# Side-chain replacements in a nanobody directed at a DUF1659 protein

A protein surface that mixes exposed hydrocarbon with charged groups poses a double problem: a binder must cover the nonpolar patches closely without stripping water from polar groups that it cannot pair. The site studied here, on a DUF1659 domain-containing protein from Selenomonas sp., was of this kind, and the binder was a 126-residue nanobody. No binding was measured, and every structure and outcome described is a prediction.

Target sequence: MVVIPQRSRADDDRAALLRYKGGFIMEAKKEDKTCALKLKCVKGQTESGRDVYTMLTFSHVNPEVADGDMFEVAGLIGRLQEMTVADVVRADSASLVAE

Starting nanobody: QVQLVESGGGLVQAGGSLRLSCAASGRTSSIKVTGWFRQAQGKEREFVATIFIKVNFPYYTNSVKGRFTISRDDATNTVYLQMNSLKPEDTAIYYCAAALSYTDANLDSEGFYSYWGQGTQVTVSS

Residues were numbered sequentially along each chain, not by an antibody convention. The target presented a helical face with nonpolar Val73, Leu76, Ile77 and Leu80 and charged Asp69, Glu72 and Arg79, alongside strand residue Phe58 and a loop containing His60, Val61, Asn62 and Val65. The starting binder engaged these through CDR2 and CDR3. Each candidate was made from, and compared with, the best design so far, called the reference; all replacements were in the binder.

## Asp104Gly + Asn106Ser

Once Asp104Gly + Asn106Ser was introduced, the nanobody became a weaker binder in the prediction. In CDR3, Asp104 had grazed target Arg79 and Asn106 had rested on target Leu80. The candidate could not be placed reliably and was discarded. Shorter side chains may have covered less of the helix, and glycine may have loosened the loop.

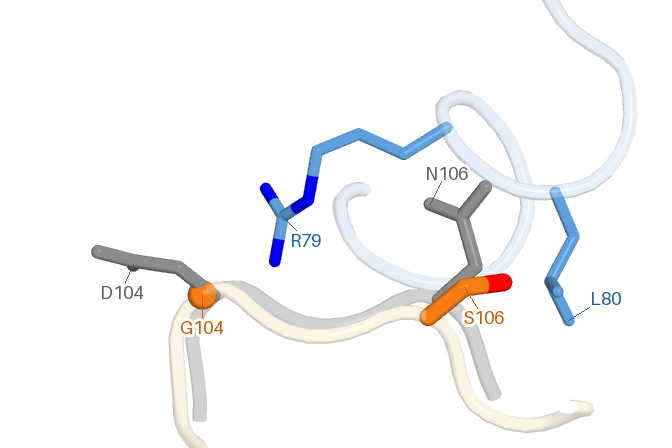
Asp104Gly and Asn106Ser near target Arg79 and Leu80, with old side chains in gray, new ones in orange and target residues in blue. Each close-up shows one of several predicted models, with close polar atoms joined by dashes; a bond that most other predictions lack is treated as absent in the text.

## Val55Leu + Tyr102Trp

For Val55Leu + Tyr102Trp, predicted binding improved. In CDR2, Leu55 kept valine's contacts with target Val61, Val65 and Val73 and its main-chain hydrogen bond to Asn62. In CDR3, Trp102 lay against target Glu72 and Leu76, as tyrosine had, and also reached Val73. Greater nonpolar coverage plausibly outweighed the loss of binder Lys54's salt bridge to target Asp69 and binder Phe57's contact with Val61. The pair entered the reference together.

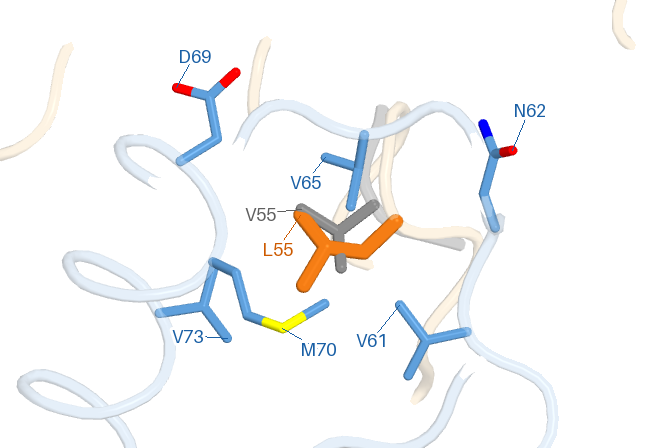
Val55Leu beside target Val61, Asn62, Val65 and Val73.

## Tyr59Phe + Ala105Ile

Adding Tyr59Phe + Ala105Ile was expected to make binding much weaker. Tyr59 in CDR2 had covered target Ile77 and Leu80, while the main chain of Ala105 in CDR3 had hydrogen-bonded to target Arg79. No dependable complex emerged, so both replacements were dropped. Either the missing hydroxyl or a branched side chain crowding CDR3 could have been responsible.

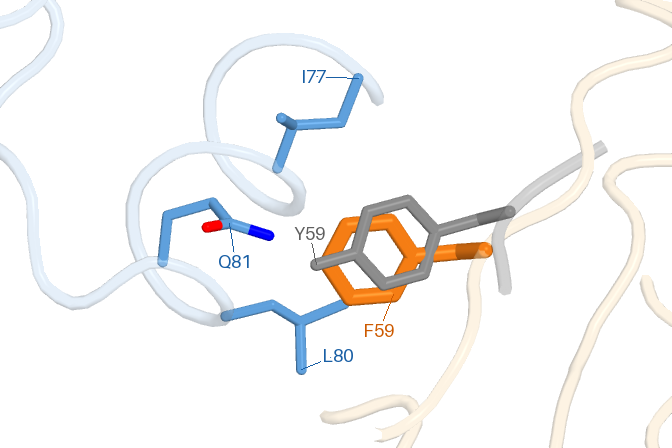
Tyr59Phe near target Ile77, Leu80 and Gln81.

## Phe57Arg + Trp102Tyr

When Phe57Arg + Trp102Tyr was introduced into the reference, modelled binding declined sharply. Phe57 in CDR2 had sat against target Phe58, Val73 and Ile77, and Trp102 against target Glu72, Val73 and Leu76. The rejected candidate had no trustworthy binding geometry. Because the starting design had accommodated Tyr102, the charge brought into nonpolar surroundings at position 57 was the likelier cause.

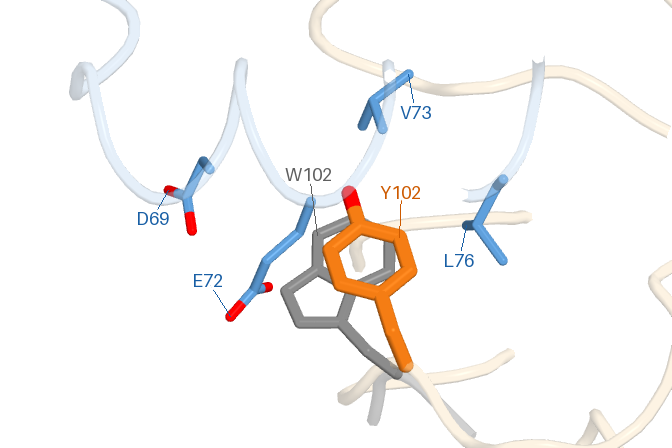
Trp102Tyr beside target Glu72, Val73 and Leu76.

## Tyr59Val

With Tyr59Val, the nanobody became a far weaker predicted binder. Valine retained target Leu80 but no longer reached Ile77, and binder Asn106 and Leu107 also lost their hold on Leu80. A new salt bridge from binder Lys32 to target Asp69 did not compensate. The large ring seemed to support packing across this end of the helix, and Tyr59 stayed.

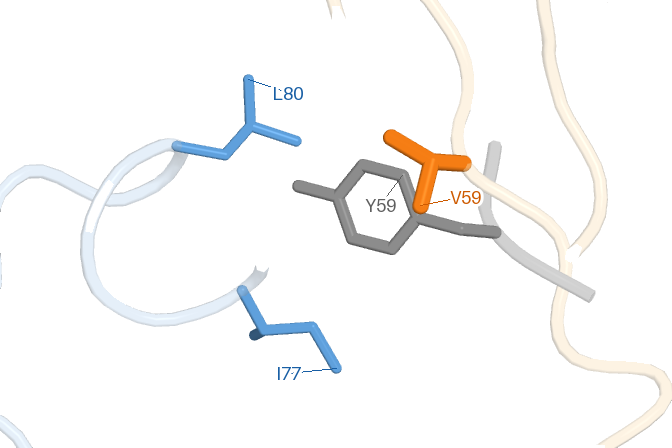
Tyr59Val next to target Ile77 and Leu80.

## Lys32Glu + Tyr59Arg

The computed consequence of Lys32Glu + Tyr59Arg was much worse binding. Lys32 in CDR1 had only brushed target Asp69, whereas Tyr59 had lain on target Ile77 and Leu80. The candidate's placement was uncertain, and it was set aside. Glutamate may have repelled Asp69, and arginine probably suited the aliphatic patch poorly, but the effects were not separable.

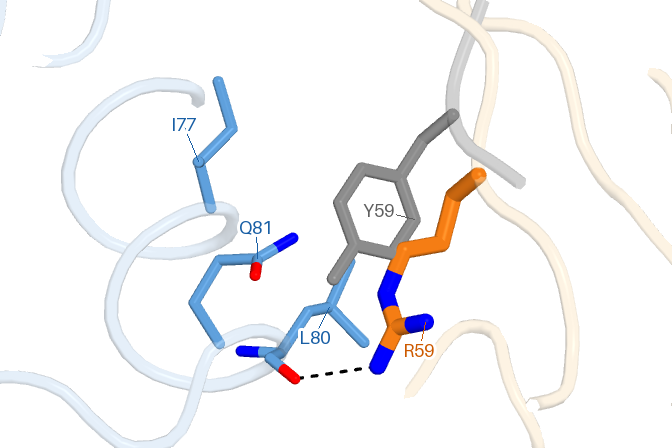
Tyr59Arg near target Ile77, Leu80 and Gln81.

## Phe57Asn

Phe57Asn was predicted to make binding far weaker. The ring that had met target Phe58, Val73 and Ile77 gave way to a small amide, and no credible complex remained. An amide is costly to bury without hydrogen-bonding partners, so this result, like that with arginine, suggested a need for nonpolar character here. The reference was unchanged.

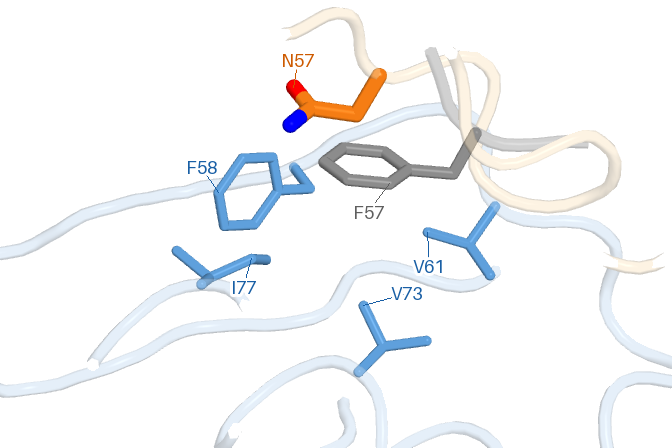
Phe57Asn among target Phe58, Val61, Val73 and Ile77.

## Lys32Ser + Phe112Tyr

When Lys32Ser + Phe112Tyr entered the design, predicted binding fell steeply. Ser32 lacked even lysine's marginal contact with target Asp69, while Tyr112 in CDR3 still met target Leu76. Binder Lys54 regained its salt bridge to Asp69 and Leu55 touched that residue, but binder Phe52 lost target Leu76 and Ile77, and Phe57 lost Ile77. Polar gains apparently could not offset lost nonpolar packing, and neither replacement was kept.

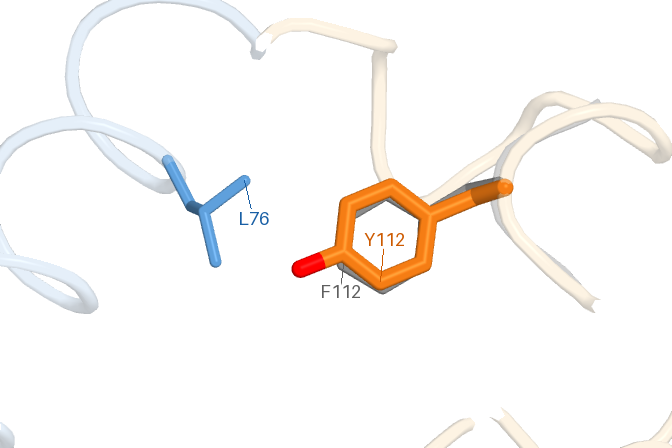
Phe112Tyr beside target Leu76.

## Asn56Phe

Once Asn56Phe was introduced, the nanobody was modelled as a much weaker binder. Asn56 in CDR2 had made only slight contact with target His60, although it had hydrogen-bonded to that residue's main chain in the starting design. The candidate lacked a reliable pose and was abandoned. A bulky ring unable to form that bond may have fitted poorly against the target loop.

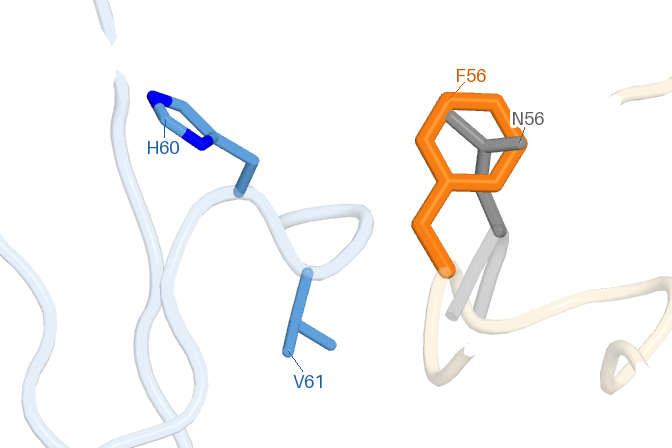
Asn56Phe, laid onto the earlier design's pose, near target His60 and Val61.

## Tyr59Trp

The consequence of Tyr59Trp was an improvement in predicted binding. Tryptophan preserved tyrosine's contacts with target Ile77 and Leu80 and extended to Phe58. Its broader ring thus bridged helix and strand, probably burying more nonpolar surface, the converse of the shortening seen with valine. This candidate became the reference.

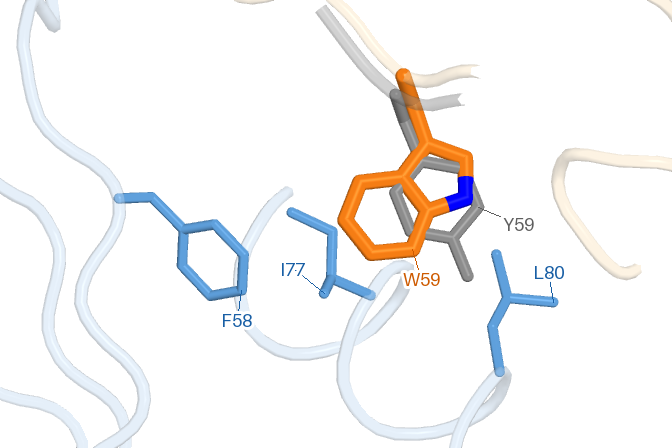
Tyr59Trp against target Phe58, Ile77 and Leu80.

## Phe52Leu + Leu107Ile

Adding Phe52Leu + Leu107Ile was expected to weaken binding greatly. Phe52 in CDR2 had spanned target Val73, Leu76 and Ile77, and Leu107 in CDR3 had touched target Leu80. The candidate could not be positioned with confidence and was discarded. Both replacements remained hydrophobic, which suggested that shape mattered at one or both positions.

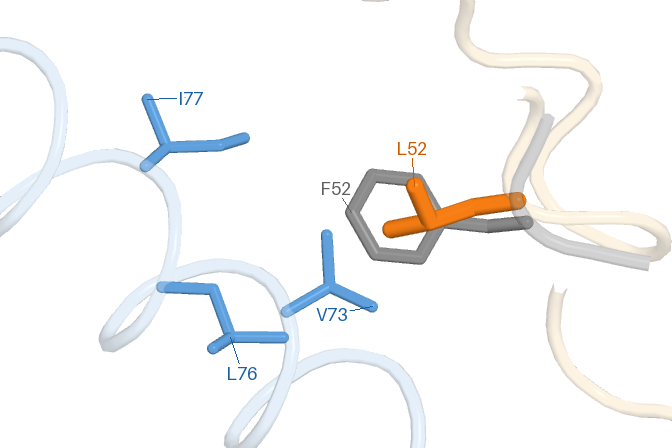
Phe52Leu facing target Val73, Leu76 and Ile77.

## Leu55Val

When Leu55Val was introduced into the reference, computed binding declined severely. Leu55 had contacted target Val61, Val65, Asp69 and Val73 while pairing its main chain with Asn62; with valine, no convincing complex formed. Valine had made similar contacts in the starting design, so leucine's extra reach may have mattered particularly once both tryptophans were present. Leucine was retained.

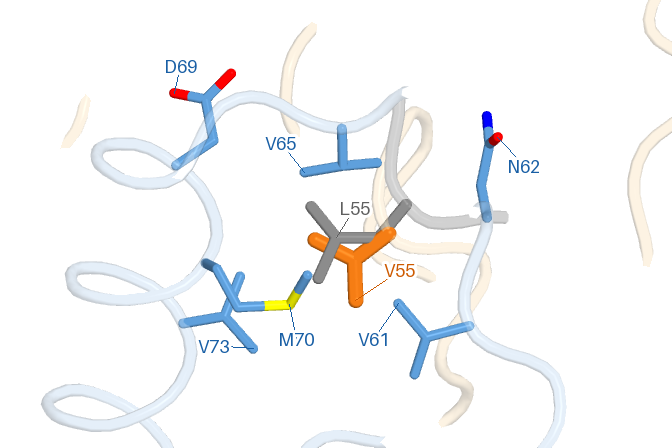
Leu55Val near target Val61, Asn62, Val65, Asp69 and Val73.

## Phe112Pro

With Phe112Pro, the nanobody became a far weaker binder in the model. Phe112 had rested against target Leu76, and the proline candidate had no well-defined placement. Proline both removed the aromatic ring and constrained the main chain, possibly distorting CDR3. It was not carried forward.

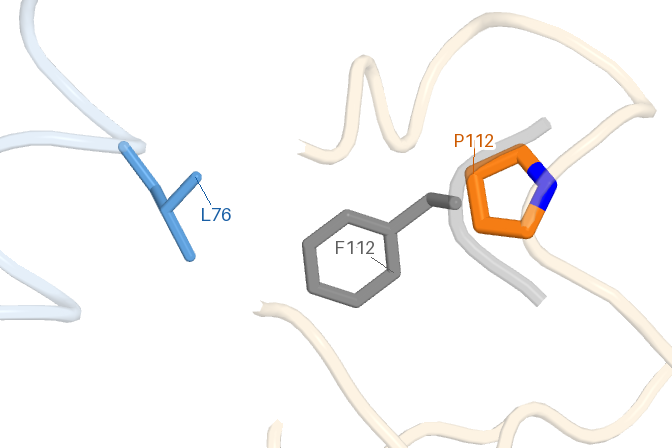
Phe112Pro beside target Leu76.

## Asp104Glu

For Asp104Glu, predicted binding held. Aspartate had scarcely met target Arg79, whereas the glutamate residue hydrogen-bonded to it through the main chain. The longer acid formed no salt bridge, and the added bond brought no evident benefit, so Asp104 remained.

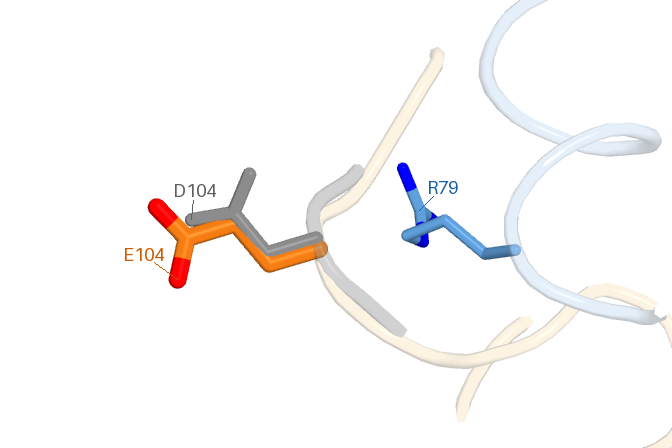
Asp104Glu near target Arg79.

## Asn56Arg + Thr103Asp

Adding Asn56Arg + Thr103Asp made modelled binding much weaker. Asn56 had lightly touched target His60 and Asn62, and arginine settled against Asn62. In CDR3, Asp103 lost threonine's main-chain hydrogen bond to target Arg79, while binder Phe52 lost target Ile77. These losses plausibly explained the decline, and an acid near Arg79 had not secured an ion pair. The candidate was rejected.

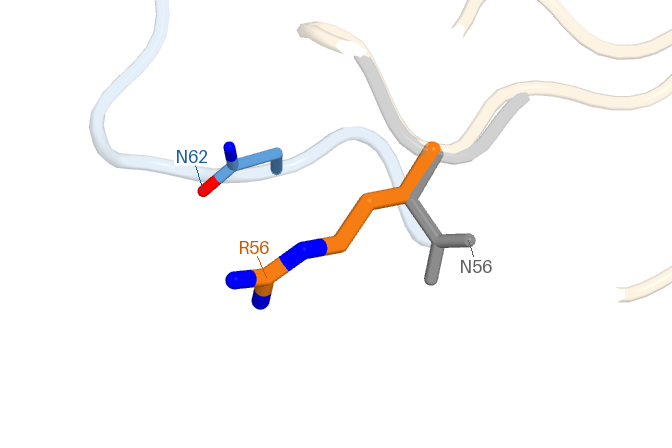
Asn56Arg beside target Asn62.

## Phe57Val + Asn106Leu

When Phe57Val + Asn106Leu was introduced, predicted binding improved. Val57 kept target Phe58 and exchanged Ile77 for Val61, remaining nonpolar where arginine and asparagine had not. Leu106 added target Arg79 to the existing Leu80 contact, presumably along the arginine's hydrocarbon stem.

Elsewhere, binder Leu55 traded target Val61 for Met70, binder Asn56 hydrogen-bonded to the main chain of target His60, and binder Trp102 hydrogen-bonded to target Glu72. Binder Ala105 lost its bond to Arg79. The interface seemed to have resettled, and the pair joined the reference without either replacement earning separate credit.

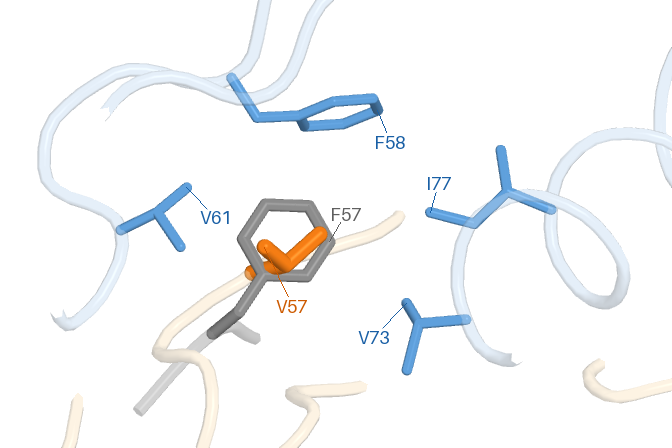
Phe57Val among target Phe58, Val61, Val73 and Ile77.

## Pro58Val + Phe112Ile

Once Pro58Val + Phe112Ile was introduced, the nanobody became a weaker predicted binder. Binder position 58 in CDR2 only skimmed target Phe58 with either side chain, and Ile112 lost phenylalanine's by then faint contact with target Leu76. Binder Leu107 gained Leu76, but Leu106 left target Arg79 and Leu80. This indirect shift in CDR3 may have accounted for the decline, and both replacements were dropped.

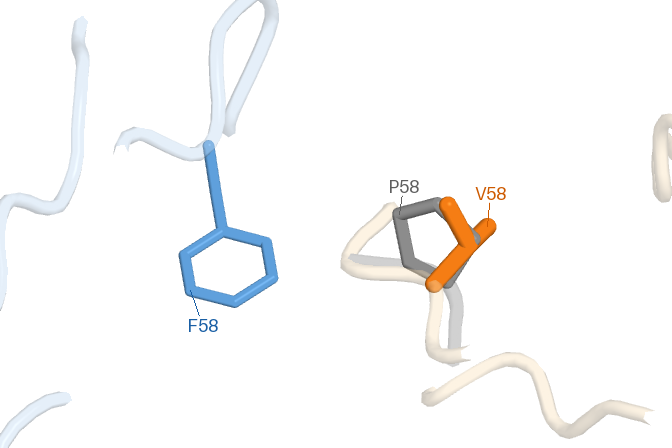
Pro58Val near target Phe58.

## Asp104Gln

The computed consequence of Asp104Gln was essentially unchanged binding. In this reference Asp104 already hydrogen-bonded to target Arg79 through its main chain, and glutamine did the same. The negative charge therefore appeared dispensable, though removing it offered no advantage and aspartate stayed.

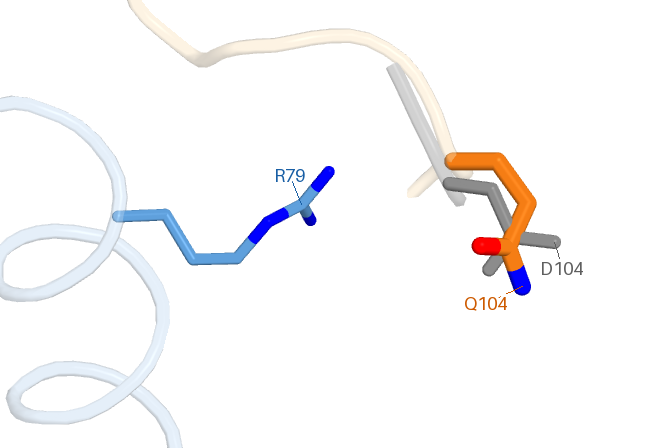
Asp104Gln beside target Arg79.

## Asp104Glu with Val57 and Leu106 present

Adding Asp104Glu to this later reference was expected to leave binding about the same. The main-chain hydrogen bond to target Arg79 again persisted, consistent with a contact indifferent to the choice among these polar side chains. The reference stood.

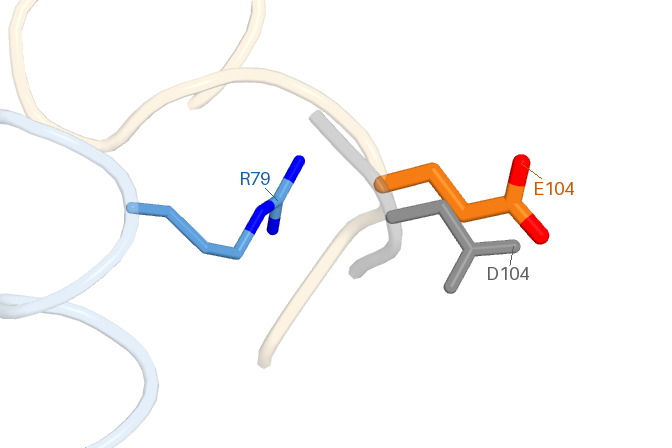
Asp104Glu next to target Arg79.

## What the predictions favored at this site

The best design carried Val55Leu + Phe57Val + Tyr59Trp + Tyr102Trp + Asn106Leu. It was predicted to bind far better than the starting nanobody, although its interface was modelled with only moderate confidence.

Final nanobody: QVQLVESGGGLVQAGGSLRLSCAASGRTSSIKVTGWFRQAQGKEREFVATIFIKLNVPWYTNSVKGRFTISRDDATNTVYLQMNSLKPEDTAIYYCAAALSWTDALLDSEGFYSYWGQGTQVTVSS

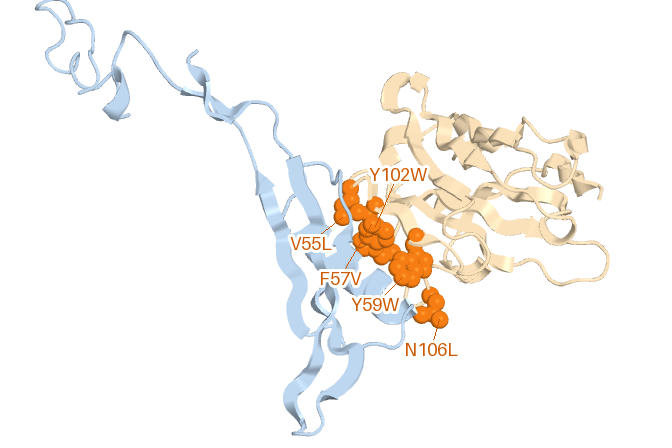
The final complex, with the target in pale blue, the binder in pale orange and side chains that differ from the start as orange spheres.

The predictions favored broad nonpolar coverage of the target helix and adjoining strand. Binder Phe52 spanned target Val73, Leu76 and Ile77, and Trp59 linked target Leu56 and Phe58 to Ile77 and Leu80. Binder Trp102 covered Val73 and Leu76 while hydrogen-bonding to Glu72. Aliphatic binder residues completed the surface: Leu55 against target Val65, Met70 and Val73, Val57 against Phe58 and Val61, and Leu106 and Leu107 on Leu80, which Asp108 also touched. Single replacements supported tryptophan at 59 and leucine at 55 most directly.

The favored polar contacts relied largely on main-chain groups, joining binder Lys54 and Leu55 to target Asn62, Asn56 to His60, and Asp104 to Arg79. Position 104 accepted aspartate, glutamate or glutamine. A salt bridge from binder Lys54 to target Asp69 was present, but gaining an ion pair there never rescued lost packing. The predictions argued against polar or charged side chains at binder position 57, valine at 55 or 59, bulky residues at 56, and proline in place of Phe112.